A binder at this site on the nuclear transport factor 2 family protein from Gammaproteobacteria must cover a helix and a neighbouring strand, where hydrophobic side chains lie interspersed with acidic ones. The binder here is a nanobody, numbered sequentially along its chain, as is the target. All structures and binding outcomes below are computed, and none is measured.

Target sequence: MTQWLENATQFFHECESAKGWDQCKQYVAPNAVFECQSGTYADVHTIEGYATKIAEVYHAVFRDGTDYVLEEVTHNEKGTIGFFGTSIIKHTGPGGPVAPNGNVAKSHFAYFLSPDENGKVARMIKVYDEAQTRSQLGWPAK

Starting nanobody: QVQLQESGGGLVQPGGSLRLSCAASGTILKLFKNGWYRQAPGKERELVASIRYDDKTKYAESVEGRFTISRDNVKNTLYLQMNSLKPEDTAMYYCRDEVHKSWGQGTQVTVSS

Initially, CDR1 lies against the target's helix and reaches its strand residues Leu70 and Val73. CDR2 meets the target's His13, Asp67 and Tyr68, and CDR3 runs along its strand from Leu70 to His75. Each step modifies the parent, meaning the best design so far, and is compared with it.

The first step changes Leu31 to Gly in CDR1. The leucine packs against the target's Glu6, Thr9 and Gln10, and its backbone hydrogen-bonds to His13. The change seems to help predicted binding, and Gly31 is carried forward. Only the backbone hydrogen bond remains, suggesting that the side chain is dispensable in this setting, although the contacts do not explain the gain.

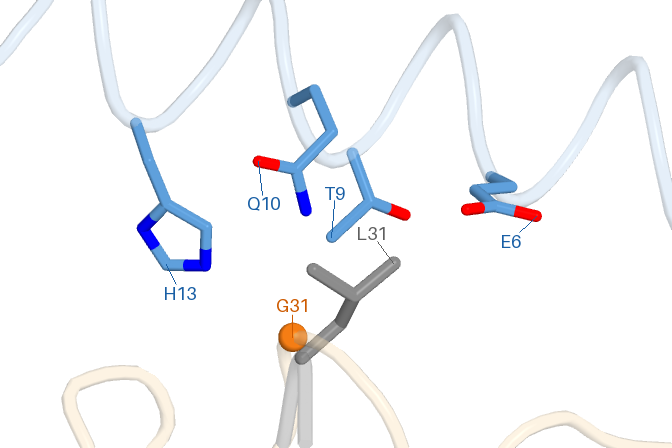
Leu31 to Gly beside target Glu6, Thr9, Gln10 and His13, with the old side chain gray, the new one orange and target residues blue. Each close-up shows one of several predicted models, with close polar atoms joined by dashes; the text goes by what most predictions agree on, which may be fewer bonds.

In CDR3, Val99 touches the target's strand from Leu70 to Val73 and forms a backbone-to-backbone hydrogen bond with Val73. Taken alone, Val99 to Arg may well bind much less tightly than the parent, according to the prediction. No reliable binding geometry emerges. Despite the acids nearby, a long, charged side chain probably suits the space between the target's Leu70 and Val73 poorly.

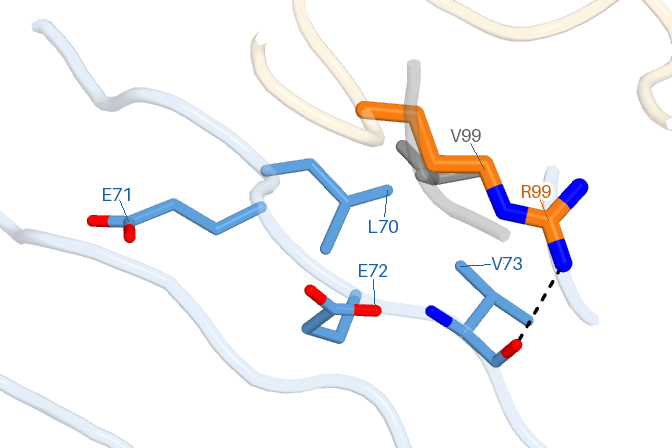
Val99 to Arg with target Leu70, Glu71, Glu72 and Val73.

Leu29 in CDR1 makes no persistent contact with the target. When Leu29 to Phe is introduced, the modelled complex is much weaker, and the nanobody cannot be placed with confidence. Contacts offer no explanation; the larger ring may disturb the shape of the loop.

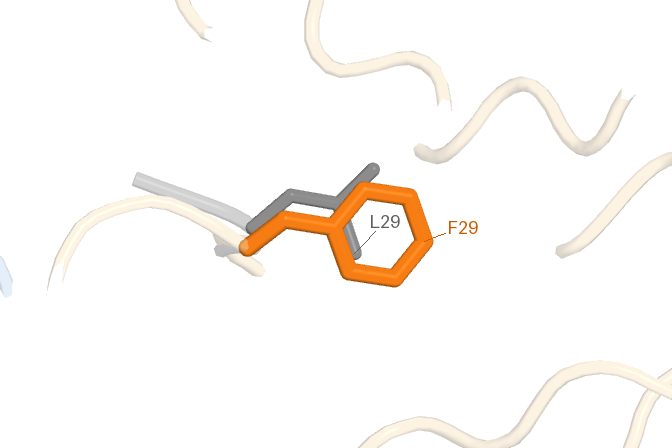
Leu29 to Phe, with no target residue near enough to be drawn.

The next step combines Tyr53 to Trp in CDR2 with Lys101 to Tyr in CDR3. The tyrosine rests on the target's His13 and Tyr68, while the lysine hydrogen-bonds to the backbone of target Glu71 and lies against Glu72. The pair leaves the predicted hold on the target far looser, with no dependable pose. An oversized ring at 53 or the loss of a positive charge at 101 could each be responsible.

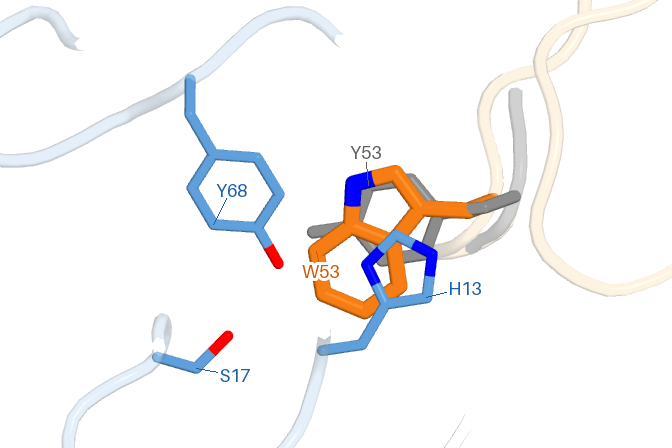
Tyr53 to Trp with target His13, Ser17 and Tyr68.

Val99 to Asp again replaces the valine lying along the target's Leu70 to Val73. The substitution is predicted to be strongly affinity-reducing, and the binding geometry is unresolved. A carboxylate could be repelled by the target's Glu71 and Glu72, but since both charges fare badly here, loss of compact hydrophobic packing is the simpler inference.

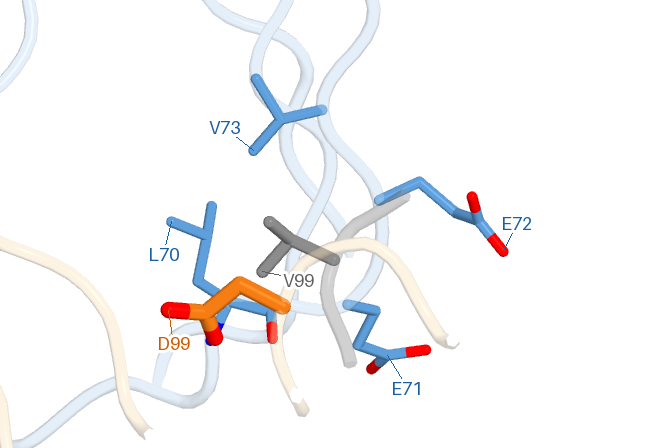
Val99 to Asp with target Leu70, Glu71, Glu72 and Val73.

Tyr53 to Leu exchanges the ring that contacts the target's His13 and Tyr68 for a branched aliphatic group. The computed result is much weaker binding, without a trustworthy placement. Hydrophobicity alone appears insufficient between these target rings, which may prefer a flat partner with a polar group.

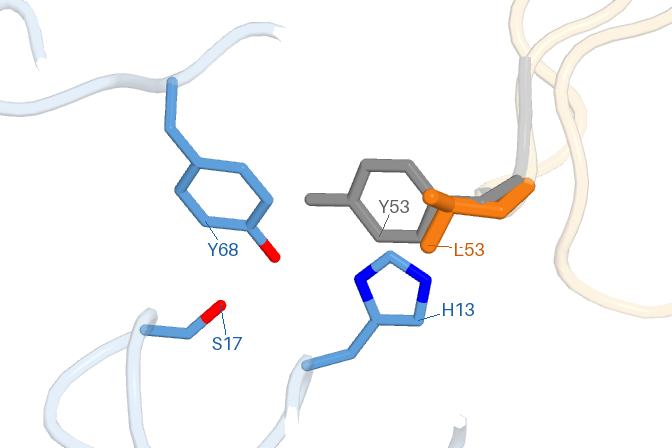
Leu in place of Tyr53, overlaid on the parent's pose, with target His13, Ser17 and Tyr68.

His100 in CDR3 packs against the target's Val73 and hydrogen-bonds to its His75. Changing His100 to Tyr seems to hurt predicted binding severely, and no well-defined complex results. Tyrosine puts its polar group farther from the backbone, so it may be unable to reproduce the histidine's fit.

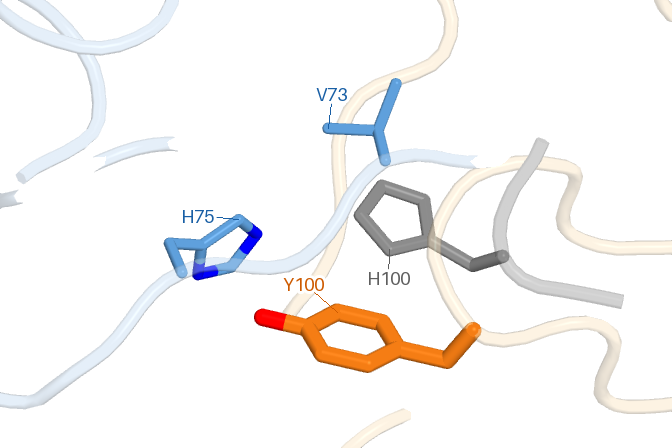
Tyr in place of His100, overlaid on the parent's pose, with target Val73 and His75.

Tyr53 to His places a smaller ring at the position facing the target's His13 and Tyr68. On its own, this variant is expected to bind more tightly, and it becomes the parent. His53 keeps both packing contacts and forms a hydrogen bond to Tyr68, a link that the tyrosine has in the starting design but lacks in the Gly31 design. A compact polar ring plausibly satisfies packing and hydrogen bonding together.

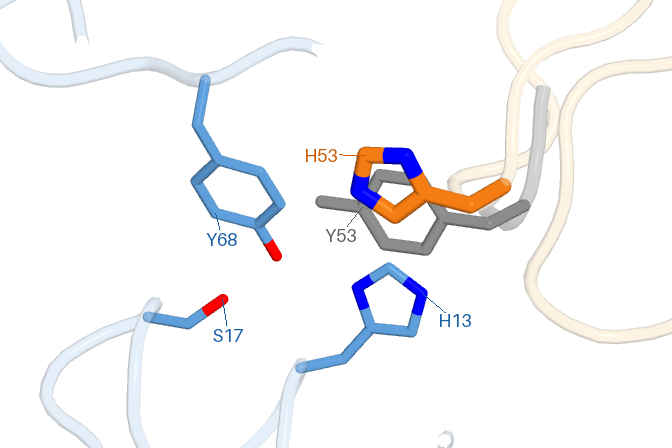
Tyr53 to His with target His13, Ser17 and Tyr68.

Ile28 in CDR1 touches Leu5 and Glu6 on the target's helix. With Ile28 to Arg, the modelled complex is far weaker and its arrangement uncertain. Arginine could in principle pair with Glu6, but that prospect apparently does not compensate for losing a branched, nonpolar side chain.

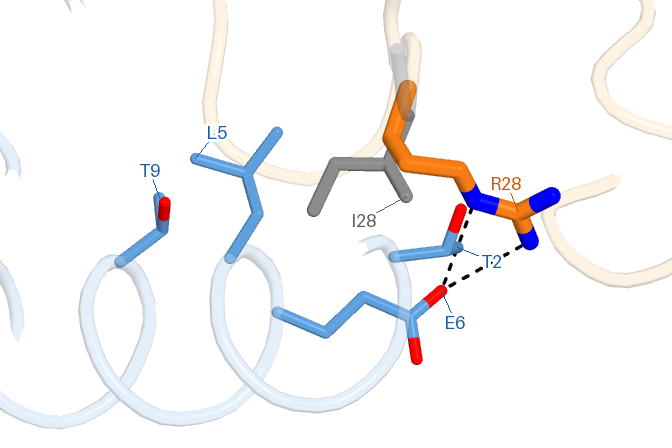
Ile28 to Arg with target Thr2, Leu5, Glu6 and Thr9.

Phe32 to Glu in CDR1 is next made together with Lys101 to Arg. The phenylalanine spans helix and strand, touching the target's Leu5, Thr9, Leu70 and Val73, and the lysine still contacts the target's Glu71 backbone and Glu72. Together they leave the computed hold much looser, with no credible pose. Burying a carboxylate in a largely nonpolar patch is probably costly, though this step alone cannot separate the substitutions.

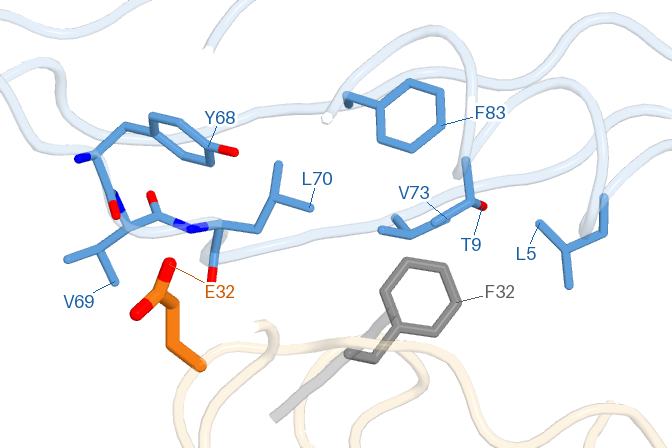
Glu in place of Phe32, overlaid on the parent's pose, with target residues including Leu5, Thr9, Leu70 and Val73.

Lys101 to Arg is then made alone, at the same contact with the target's Glu71 and Glu72. It is predicted to be roughly affinity-neutral, and the parent keeps its lysine. The arginine packs against Glu72 and forms a salt bridge with it, but loses the hydrogen bond to the Glu71 backbone, perhaps an even trade. This points to Glu32 as the main cause of the preceding loss.

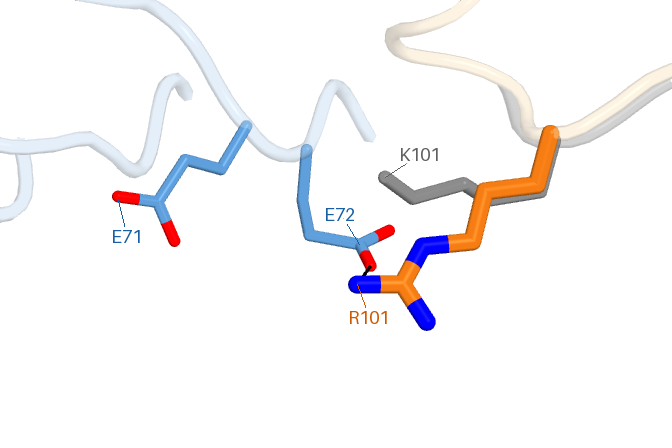
Lys101 to Arg with target Glu71 and Glu72.

The following step pairs Gly31 to Leu with Phe32 to Tyr. The glycine offers only its backbone hydrogen bond to target His13, while the phenylalanine covers target Leu5, Thr9, Leu70 and Val73. The calculation gives tighter binding, and both substitutions are carried forward.

Leu31 keeps the backbone bond and packs against the target's Glu6 and Thr9. Tyr32 hydrogen-bonds to Thr9 and rests on Thr9 and Leu70, no longer touching Leu5 or Val73. Elsewhere, the binder's His53 gains a hydrogen bond to His13, and its Ile28 loses contact with Leu5. The new hydrogen bonds may explain the improvement, but neither substitution is isolated. Since removing Leu31 is favorable in the first step, its value may depend on its neighbours.

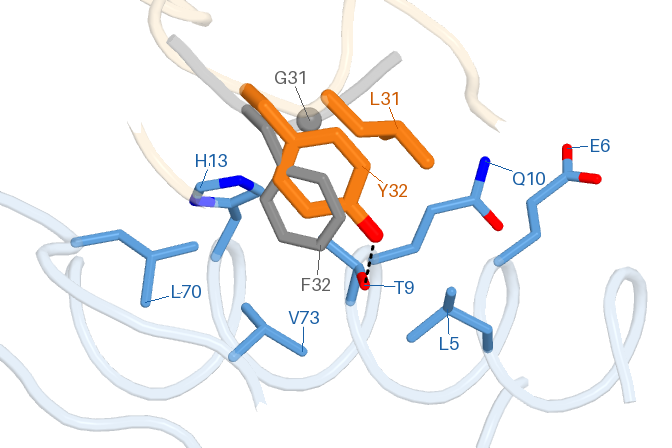
Gly31 to Leu and Phe32 to Tyr with target Leu5, Glu6, Thr9, Gln10, His13, Leu70 and Val73.

Tyr32 to Thr shortens the residue that now bonds to the target's Thr9 and packs on its Leu70. The change appears to hurt greatly in the prediction. Thr32 makes no lasting target contact, although the binder's Leu31 picks up target Gln10. A hydroxyl alone is apparently not enough without a ring to carry it to the surface and provide packing.

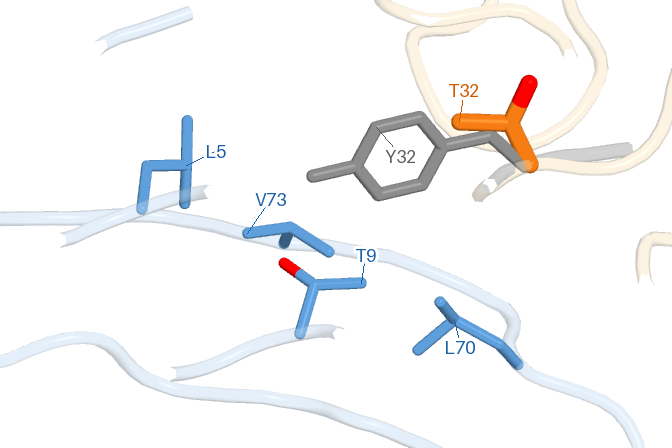
Tyr32 to Thr with target Leu5, Thr9, Leu70 and Val73.

Leu31 to Ile and Tyr32 to Lys are introduced together. The leucine contacts the target's Glu6, Thr9 and His13, and the tyrosine its Thr9 and Leu70. This variant may well bind far less tightly than the parent, the model indicates, and it has no reliable orientation. Replacing the ring with a charge would fit the other results at 32, but branching next to the backbone at 31 could also contribute.

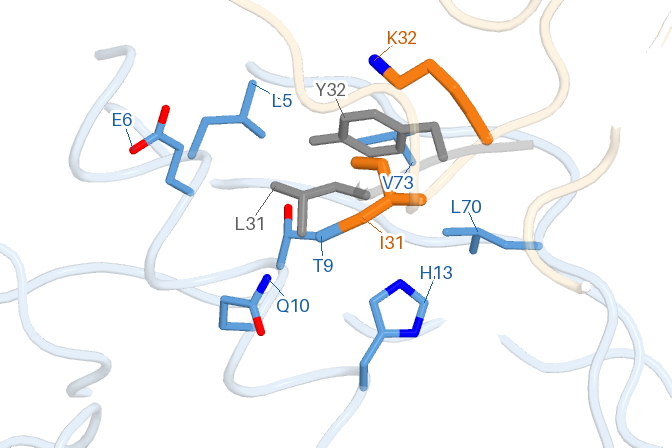
Leu31 to Ile and Tyr32 to Lys with target residues including Glu6, Thr9, His13 and Leu70.

Tyr32 to Asp puts a short acid in place of the ring that meets the target's Thr9 and Leu70. When it is introduced, the predicted complex is much weaker. Asp32 does not consistently touch the target. Like threonine, it is probably too short and too polar to cover this patch.

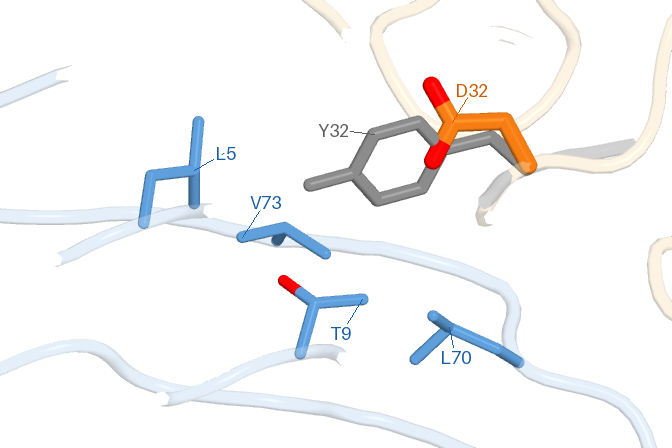
Tyr32 to Asp with target Leu5, Thr9, Leu70 and Val73.

Arg52 to Ile in CDR2 is combined with Lys101 to Tyr. In this parent, Arg52 forms a salt bridge with target Asp67, and Lys101 forms one with target Glu72 while also bonding to the Glu71 backbone. The substitutions leave the modelled hold far looser, and no convincing pose is found. Removing two positive partners from an acidic strand is a likely cause, though the share of each is unknown.

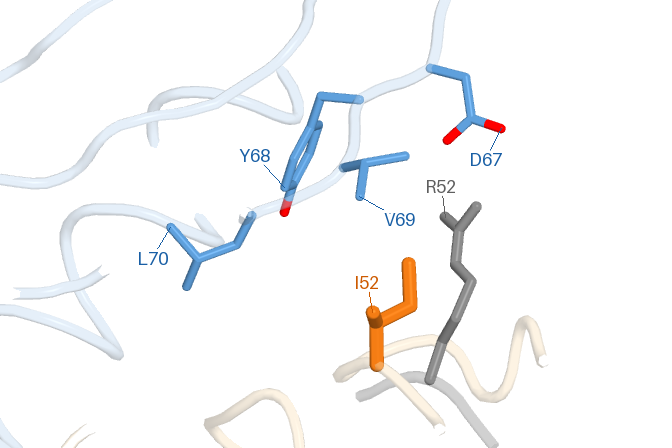
Arg52 to Ile with target Asp67, Tyr68, Val69 and Leu70.

His53 to Gln is paired with Lys101 to Arg. The histidine both packs against and hydrogen-bonds to the target's His13 and Tyr68, and the lysine engages its Glu71 and Glu72. The combination is computed to be strongly affinity-reducing. Gln53 still touches His13 and bonds to Tyr68, but loses the His13 hydrogen bond and the Tyr68 packing; Arg101 retains only the Glu72 salt bridge. Because Arg101 is about neutral in an earlier parent, loss of the ring at 53 is the likelier cause.

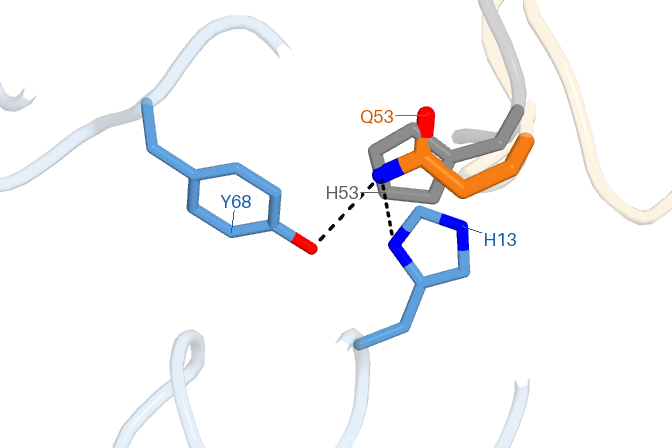
His53 to Gln with target His13 and Tyr68.

The best design overall differs from the start by Phe32 to Tyr and Tyr53 to His, with position 31 returned to leucine. It is predicted to bind far better than the starting nanobody, and its modelled interface carries moderate confidence.

Final nanobody: QVQLQESGGGLVQPGGSLRLSCAASGTILKLYKNGWYRQAPGKERELVASIRHDDKTKYAESVEGRFTISRDNVKNTLYLQMNSLKPEDTAMYYCRDEVHKSWGQGTQVTVSS

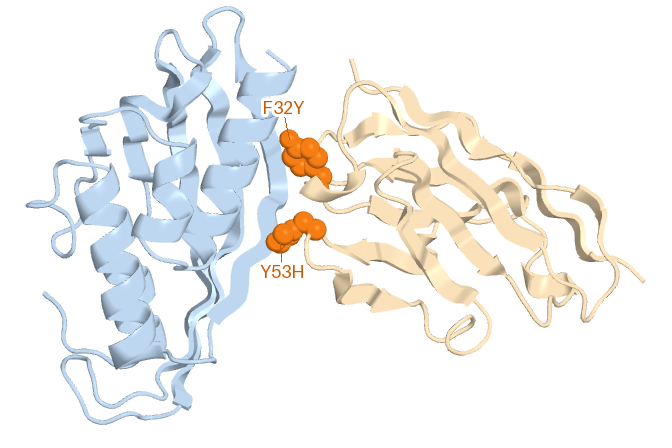
The final complex, with the target pale blue, the binder pale orange and the side chains that differ from the start as orange spheres.

For this target, the predictions favor two polar rings on the binder. Position 32 needs an aromatic side chain over the target's Thr9 and Leu70, with tyrosine adding a hydrogen bond. Position 53 does best with histidine, which packs against and bonds to the target's His13 and Tyr68. Branched nonpolar residues suit binder position 28, beside target Glu6, and position 99, against target Leu70 and Val73. Position 31 keeps a backbone bond to target His13 with either glycine or leucine.

Positive charges at binder positions 52 and 101 complement the target's Asp67 and Glu72, with lysine and arginine comparable at 101, although neither charge is removed in isolation. The binder's Asp54 lies near the like-charged target Asp67, a possible liability that remains untested. The predictions disfavor charges at binder positions 28, 32 and 99, short or non-aromatic side chains at 32 and 53, and larger aromatic replacements for Leu29 and His100.